# An antibody Fv against a putative bacterial transcription factor

A helix glutamate, paired with a lysine from the starting antibody, marks this site on a putative transcription factor from Gammaproteobacteria. Nothing here has been made or tested, and all structures and binding effects are predictions.

Target, possibly one domain of the protein: MVEPEQIKKAFGEVLREERLKAGLSQERLALQCGIDRTFVSMLERGLRQPSLVTLFVVSKELSLSPSELLDQVLADLVNRKALPP

Starting Fv: VH: EVQLQESGPSLVKPSQTLSLTCSVTGDSISSKHLSWIRKFPGNKLEYMGYINNYGLTAYHPSLKSRISITRDTSKNQHYLQLSSVTTEDTATYYCANLKQGYWGEGTLVTVSA VL: DIVLTQSPATLSVTPGDSVSLSCRASQSVRNKLHWYQQKSHESPRLLIKYVFIRASGIPSRFSGSGSGTDFTLSINSVETEDFGMYFCQQSRGALATFGGGTKLEIK

Modelled complex:
């Protein structure tokens, strides 16, 4: 079983990577998603979990389907040894 | 269903500019982010560059002086221009959304005098 | 520029054989390594994303492994429809790059 903290860290890392690849600041991504910049910062640091709605909105602004974003989270969890391949 | 379709001339003369269009249907995400890839004779793939959903472009260093990738979001079209072509630019050209794994059918462009 | 080196260049097999295709990166791509199949006169088809995740509709005989710089695509019990070109692709760098390909052909 994967610990909740590991899921939040994996999601945060993936979010940060994709935001940076898109050339976006945390503030710009937050504006595009209609959420607070502070919330984006907390998500990226693994201090908060996204709602399903947040997942959909964030993935859209990063040019990903929600399932593609989750695939990256799964791959990151394997990389952290929190999930077997 | 997402569909990508390349269009443009199949024959271009050396020193001219190759211009291709990629038309996207089915998904607004794919209409905003796109890559161009080409396959040379001999089955070698070269990533040419992309434009993302915010208009940021990045180009392969060997092409940077000759390549332009643009789009028209109102038409769901992306455009590739490659200037000063030579016979070494003969290839099948694809537009693709690599994040989602969608590729166009490809279009063969031959550069010949 | 991240160079991906695939080996062997050509792999001749009989249907039913199990095979492994290698991809080596010039620097770490962590888990950002993907595999494509391309048959003659077709567009590339995504097989495996992020090292080991099969794309939708890809048979379970395809699997991937590796990390960092060394990656393997495995095909368990090759079928006649599997012959063609196989490419690895990395998405860690600012620009994607492709390996030179492995041709899987009938013996």
């Amino acid at each position: 079983m994967v610990e909740p903290e590991q899921i939040k860290k994996a999601f945060g890392e993936v979010l940060r990577e994709e935001r940076l690849k898109a050339g976006l600041s945390q503030e710009r991504l937050a504006l595009q998603c209609g959420i607070d910049r502070t919330f984006v910062s907390m998500l990226e640091r693994g201090l908060r979990q996204p709602s399903l709605v947040t997942l959909f909105v964030v993935s859209k602004e990063l040019s990903l389907s929600p399932s593609e974003l989750l695939d990256q989270v799964l791959a990151d969890l394997v990389n952290r040894k929190a999930l077997p391949p | 269903e997402v569909q990508l379709q390349e269009s443009g001339p199949s024959l271009v003369k050396p020193s001219q500019t190759l211009s291709l269009t990629c038309s996207v249907t089915g998904d607004s995400i794919s209409s905003k982010h796109l890559s161009w890839i080409r396959k040379f004779p001999g089955n070698k793939l070269e990533y040419m560059g992309y434009i993302n959903n915010y208009g940021l472009t990045a180009y392969h260093p060997s092409l940077k002086s000759r390549i332009s990738i643009t789009r028209d979001t109102s038409k769901n079209q992306h455009y590739l221009q490659l200037s000063s072509v030579t016979t070494e630019d003969t290839a099948t050209y694809y537009c693709a959304n690599l994040k989602q794994g969608y590729w166009g059918e490809g279009t063969l462009v031959t550069v010949s005098a | 520029d991240i160079v991906l080196t695939q080996s062997p260049a050509t792999l001749s097999v009989t249907p039913g054989d199990s095979v492994s295709l290698s991809c080596r990166a010039s620097q770490s791509v962590r888990n950002k390594l993907h595999w494509y199949q391309q048959k003659s006169h077709e567009s590339p088809r995504l097989l495996i994303k992020y090292v080991f995740i099969r794309a939708s509709g890809i048979p379970s005989r395809f699997s991937g492994s590796g990390s960092g710089t060394d990656f393997t695509l495995s095909i368990n019990s090759v079928e006649t429809e599997d012959f063609g070109m196989y490419f690895c692709q990395q998405s860690r760098g600012a620009l994607a790059t492709f390996g030179g390909g492995t041709k899987l052909e009938i013996k």

H: and L: mark the antibody's heavy and light chains, and unprefixed residues belong to the target. Numbering is sequential along each chain. Each candidate is built from and compared with the incumbent, the best design so far.

## The heavy chain and the helix bearing E18

Q: H:I29 rests against S63, while H:K99 in CDR-H3 forms a salt bridge with E18, hydrogen-bonds to the L62 backbone and touches S63 and L64. What do H:I29→L and H:K99→Y do?

A: They are predicted to improve binding, and both enter the incumbent. The leucine makes no lasting contact, while the tyrosine hydrogen-bonds to E18 and lies against E18, L64 and E68. Combining a ring with a polar tip may help, though neither swap is tested alone.

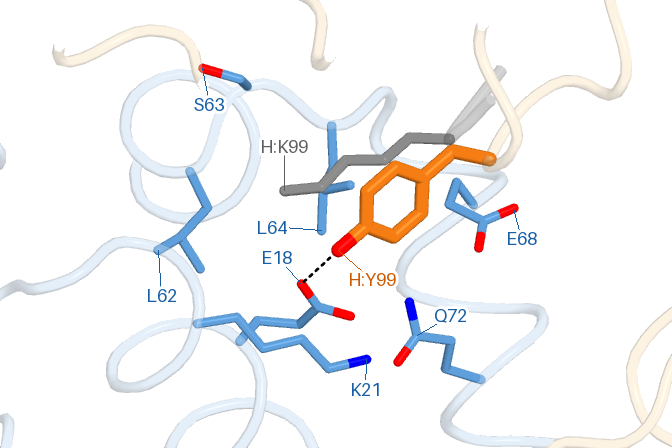
H:K99→Y near E18, L64 and E68, with the old side chain gray, the new one orange and target residues blue. These views use one predicted model apiece and draw its polar contacts as dashes; the text counts only contacts that most of the models share.

Q: H:Y54 covers A22 and L24 and hydrogen-bonds to the E61 backbone; L:S91 bonds to K21 through its own backbone. How do H:Y54→M and L:S91→R fare?

A: Predicted binding is reduced. The arginine keeps the backbone bond, but the methionine retains only L24. Losing the tyrosine's ring and hydroxyl is a plausible cause, although the arginine may contribute.

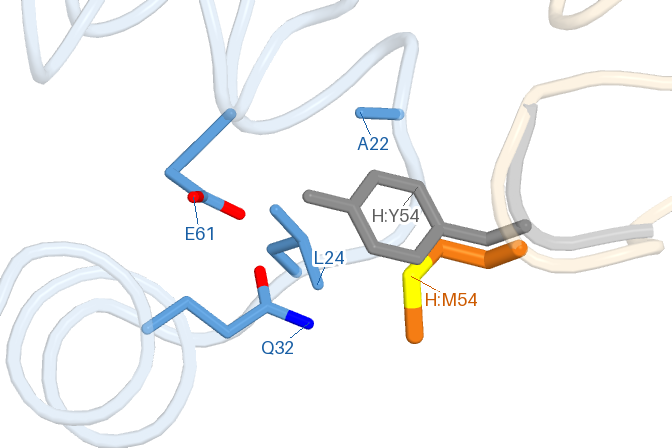
H:Y54→M with A22, L24, Q32 and E61.

Q: H:Y50 grazes K21, and H:Y99 meets E18, L64 and E68. What follows from H:Y50→Q with H:Y99→R?

A: Predicted binding is about unchanged, so the incumbent stays. The glutamine has no steady partner. The arginine forms a salt bridge with E18, bonds to the L62 and S63 backbones and touches L64, perhaps compensating for the ring.

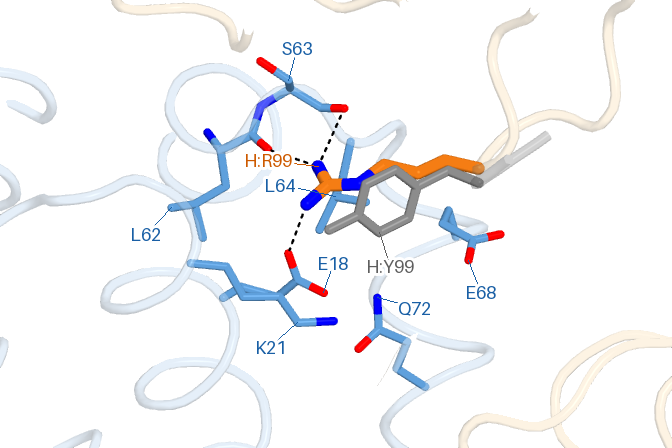
H:Y99→R among E18, L62, S63 and L64.

Q: H:H33 brushes S63, and L:R30 forms salt bridges with E13 and E17. What about H:H33→T and L:R30→K?

A: This candidate is predicted to bind more weakly. Both new residues keep the old contacts, while L:F52 loses A75. The contacts offer no clear explanation.

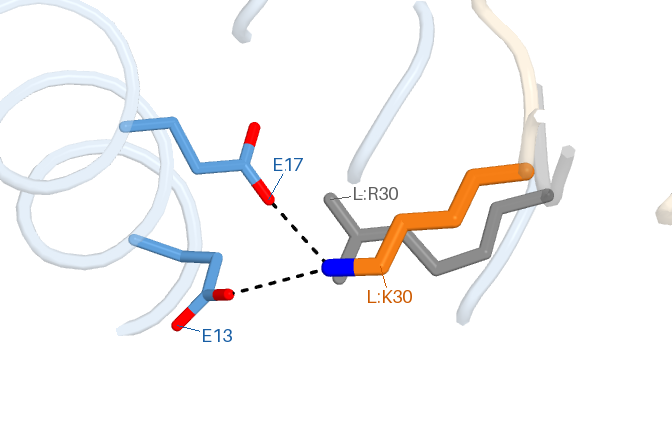
L:R30→K beside E13 and E17.

Q: H:Y99 hydrogen-bonds to E18 and lies between it, L64 and E68. What does H:Y99→W do alone?

A: The modelled interface deteriorates sharply. Tryptophan touches S63 and L64 but loses E18 and E68. Its bulkier ring probably cannot present a donor to E18 as tyrosine, lysine and arginine do.

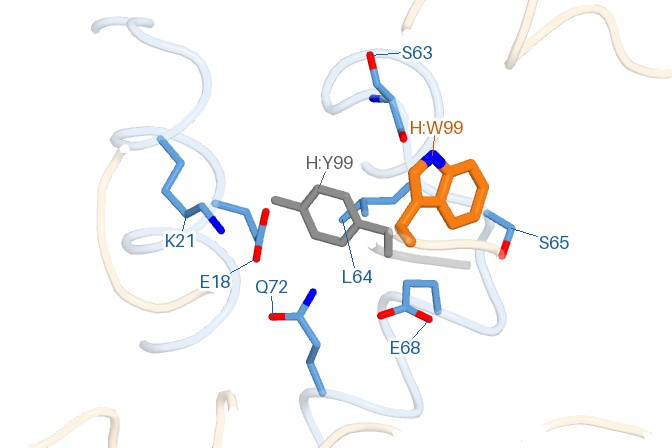
H:Y99→W near E18, S63, L64 and E68.

## CDR-L3 and the heavy-chain rim

Q: Neither L:R92 nor L:A94 in CDR-L3 holds a steady target contact. What comes of L:R92→D and L:A94→N?

A: The result is a predicted gain, and both swaps are carried forward. Neither new residue engages the target. Elsewhere, H:L29 gains L64, L:N31 shifts its packing from A75 to N79, and H:N53 releases S63. Any benefit seems indirect.

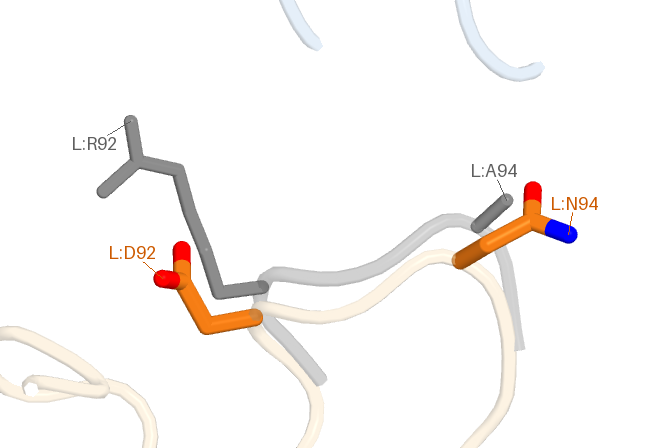
L:R92→D and L:A94→N, with no target residue close enough to draw.

Q: H:L56 in CDR-H2 skims K21, A22 and G23. How does H:L56→V compare?

A: Predicted binding hardly moves, and leucine stays. Valine still brushes A22 and G23, suggesting that this rim position contributes little.

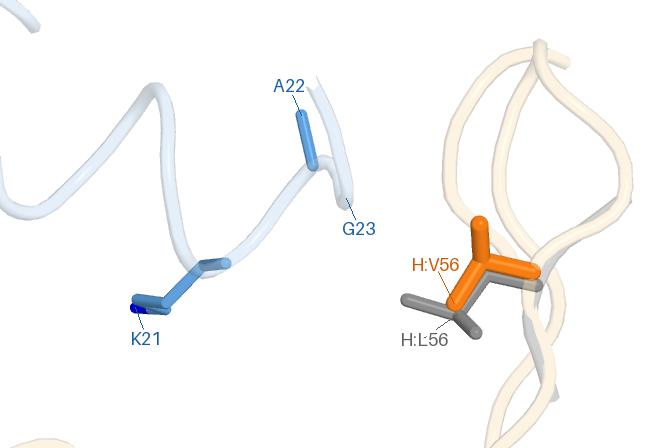
H:L56→V beside K21, A22 and G23.

Q: H:L29 in CDR-H1 now nestles against S63, L64 and S65. What happens with H:L29→H?

A: The swap is predicted to impair binding. Histidine only grazes K60 and S63, and H:K32 loses S63, although H:N53 gains hydrogen bonds to E61 and S63. An aliphatic side chain probably fits this loop better than a polar ring.

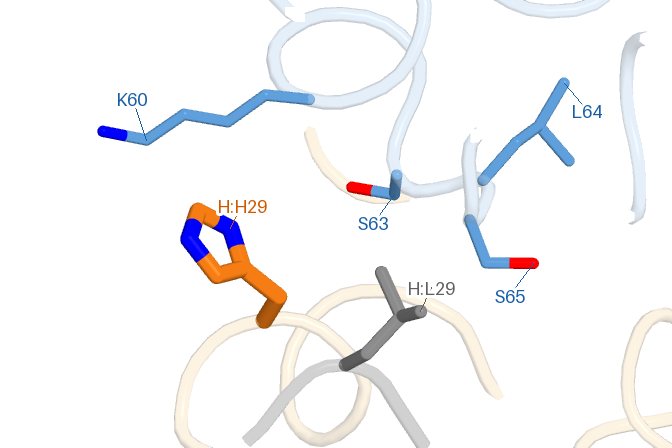
H:L29→H near K60, S63, L64 and S65.

## CDR-L2 and its surroundings

Q: L:R30 pairs with E17, while L:Y50 lies along E68, D71, Q72 and A75, hydrogen-bonding to E68 and Q72. What do L:R30→H and L:Y50→H bring?

A: They bring a large predicted loss. L:H30 has no steady contact, and L:H50 keeps the E68 bond and much of the packing but loses the Q72 bond. Both the missing salt bridge and the shorter ring could matter.

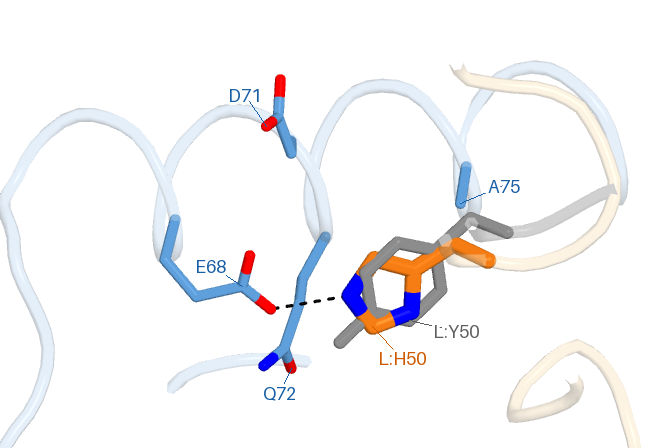
L:Y50→H against E68, D71, Q72 and A75.

Q: L:V51 has no lasting contact with the target. What is the effect of L:V51→A?

A: The modelled interface improves, making this the incumbent. Alanine has no steady contact either, but L:F52 gains L74, L:R30 gains N79, and L:N31 returns from N79 to A75. The smaller side chain may let neighbouring residues settle against the helix.

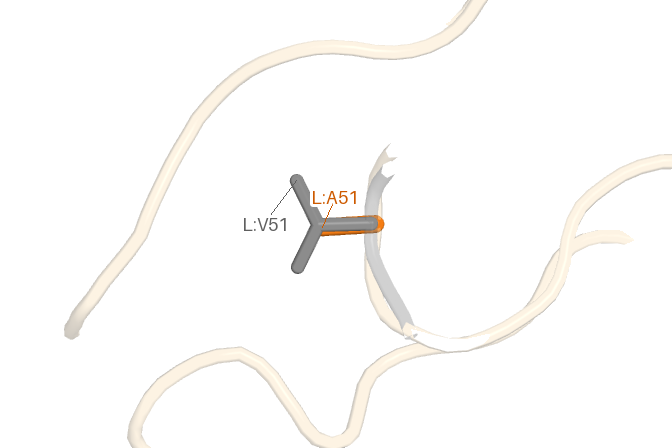
L:V51→A, with no target residue near enough to be shown.

## The K21 edge, the S63 loop and the Q72 helix

Q: H:Y50 makes only glancing contact with K21. What does H:Y50→N change?

A: Predicted binding stays about level, and the swap is dropped. Asparagine has no steady partner; H:H33 gains bonds to the L62 and S63 backbones, while L:S91 loses its bond to K21. This tyrosine appears dispensable.

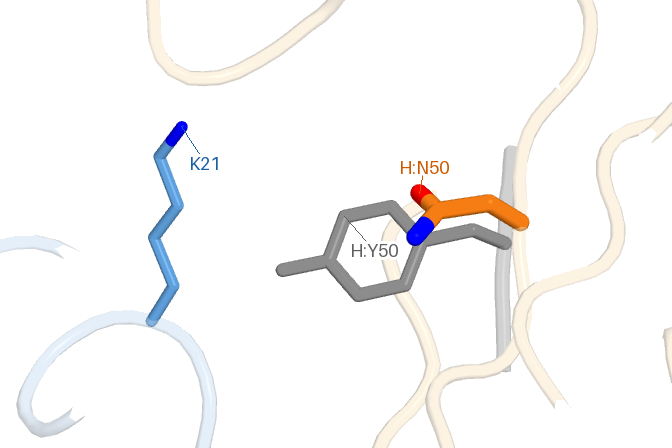
H:Y50→N beside K21.

Q: H:L56 skims K21, A22 and G23, and L:I53 sits against D71 and L74. How do H:L56→V and L:I53→M fare together?

A: There is little predicted change, so the incumbent remains. Valine brushes A22 and G23, and methionine adds A75. However, L:F52 loses L74 and A75, and L:Y50 loses its Q72 bond, possibly cancelling the extra reach.

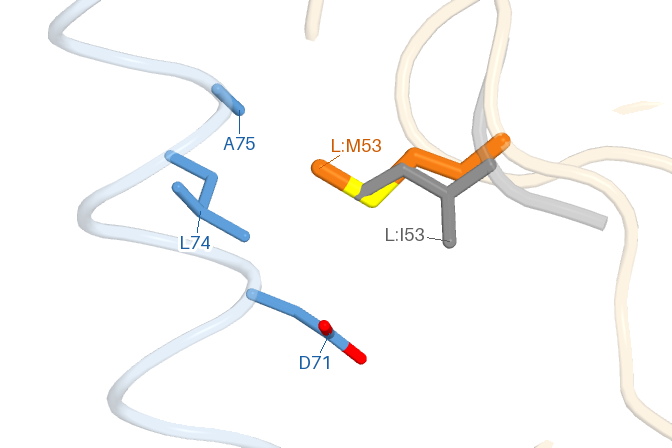
L:I53→M with D71, L74 and A75.

Q: H:L29 spans S63 to S65, and H:Y99 bonds to E18 while touching L64 and E68. What about H:L29→V with H:Y99→F?

A: The pair is predicted to bind more weakly. Valine keeps only S63, and phenylalanine only L64. This fits a need for a donor toward E18, but the shorter valine may share the blame.

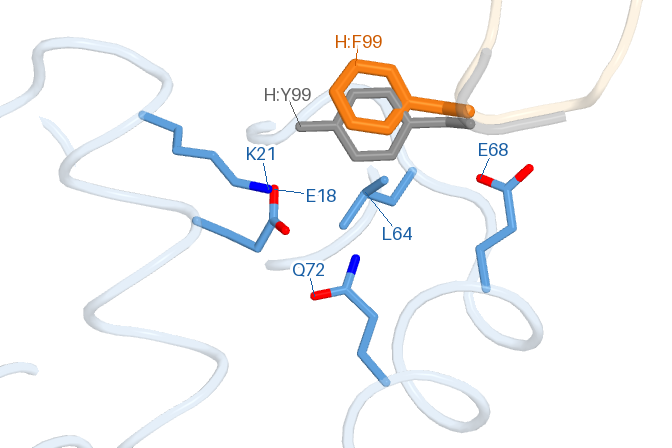
H:Y99→F near E18, L64 and E68.

Q: L:Y50 lies across D71, Q72 and A75 and hydrogen-bonds to Q72. What results from L:Y50→Q?

A: Predicted binding is greatly reduced. Glutamine keeps only A75, and losses spread to L:N31's bond with the A75 backbone, L:R30's contact with N79 and H:Y99's packing against E18. The tyrosine probably anchors the light chain on this helix.

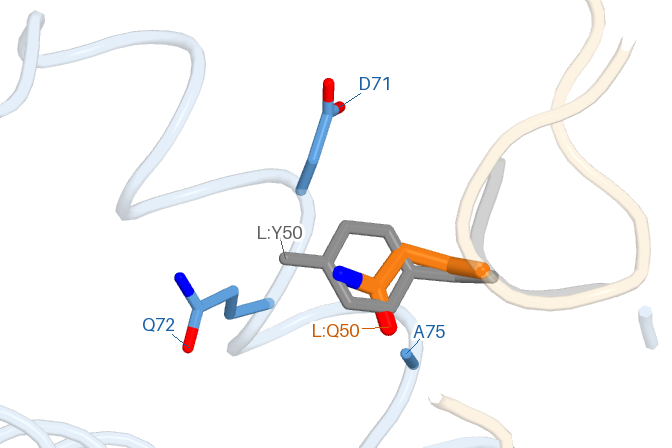
L:Y50→Q against D71, Q72 and A75.

Q: H:L29 touches S63, L64 and S65, whereas H:Q100 has no steady partner. What do H:L29→I and H:Q100→N do?

A: Predicted binding is essentially unchanged, and neither is kept. Isoleucine holds only L64, and asparagine stays uninvolved. Isoleucine thus seems an adequate substitute, hinting that the first candidate's predicted gain owes more to H:Y99.

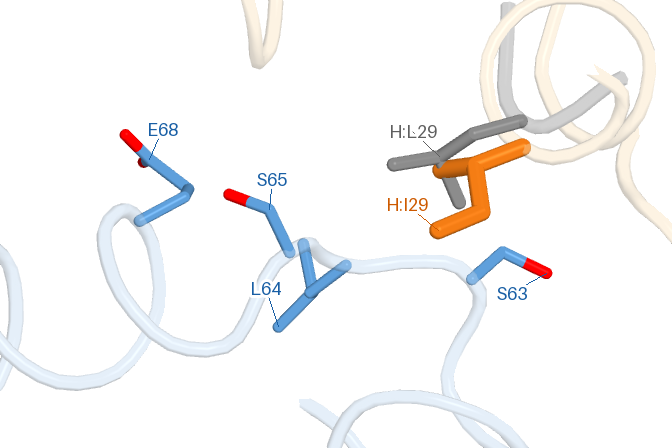
H:L29→I near S63, L64 and S65.

## The whole interface

The best design carries H:I29→L, H:K99→Y, L:V51→A, L:R92→D and L:A94→N. It is predicted to bind far more tightly than the start, with a confidently modelled interface.

Final Fv: VH: EVQLQESGPSLVKPSQTLSLTCSVTGDSLSSKHLSWIRKFPGNKLEYMGYINNYGLTAYHPSLKSRISITRDTSKNQHYLQLSSVTTEDTATYYCANLYQGYWGEGTLVTVSA VL: DIVLTQSPATLSVTPGDSVSLSCRASQSVRNKLHWYQQKSHESPRLLIKYAFIRASGIPSRFSGSGSGTDFTLSINSVETEDFGMYFCQQSDGNLATFGGGTKLEIK

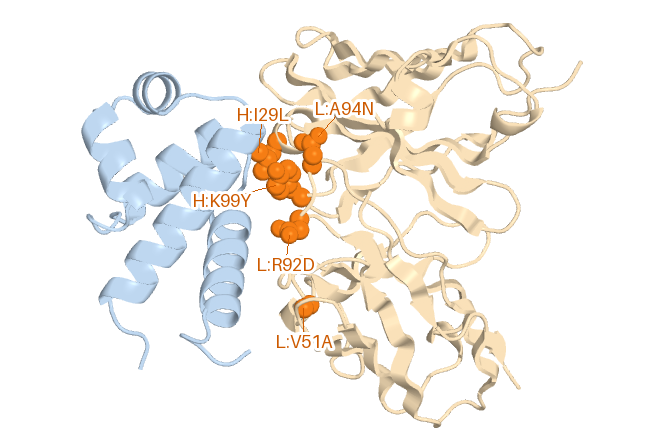
The final complex, with the target pale blue, the binder pale orange and side chains that differ from the start as orange spheres.

The predictions favor two anchors: tyrosine at L:50, lying across D71, Q72 and A75, and a side chain at H:99 that touches L64 and donates a hydrogen bond to E18. Tyrosine serves there, and arginine appears comparable.

Around them, the favored designs keep leucine or isoleucine at H:29 against the S63 loop, tyrosine at H:54 over A22 and L24, and hydrophobic L:F52 and L:I53 near L74. Positive side chains meet the acidic surface, with L:R30 and L:K32 at E17 and L:K49 at D71. Away from direct contact, the predictions prefer alanine at L:51 and the L:D92 and L:N94 pair, while H:50 and H:56 tolerate the swaps tried.

They argue against tryptophan at H:99, glutamine at L:50 and histidine at H:29. Phenylalanine at H:99, methionine at H:54, histidine at L:50 and replacements for L:R30 also look unfavorable, though each appears only alongside another swap.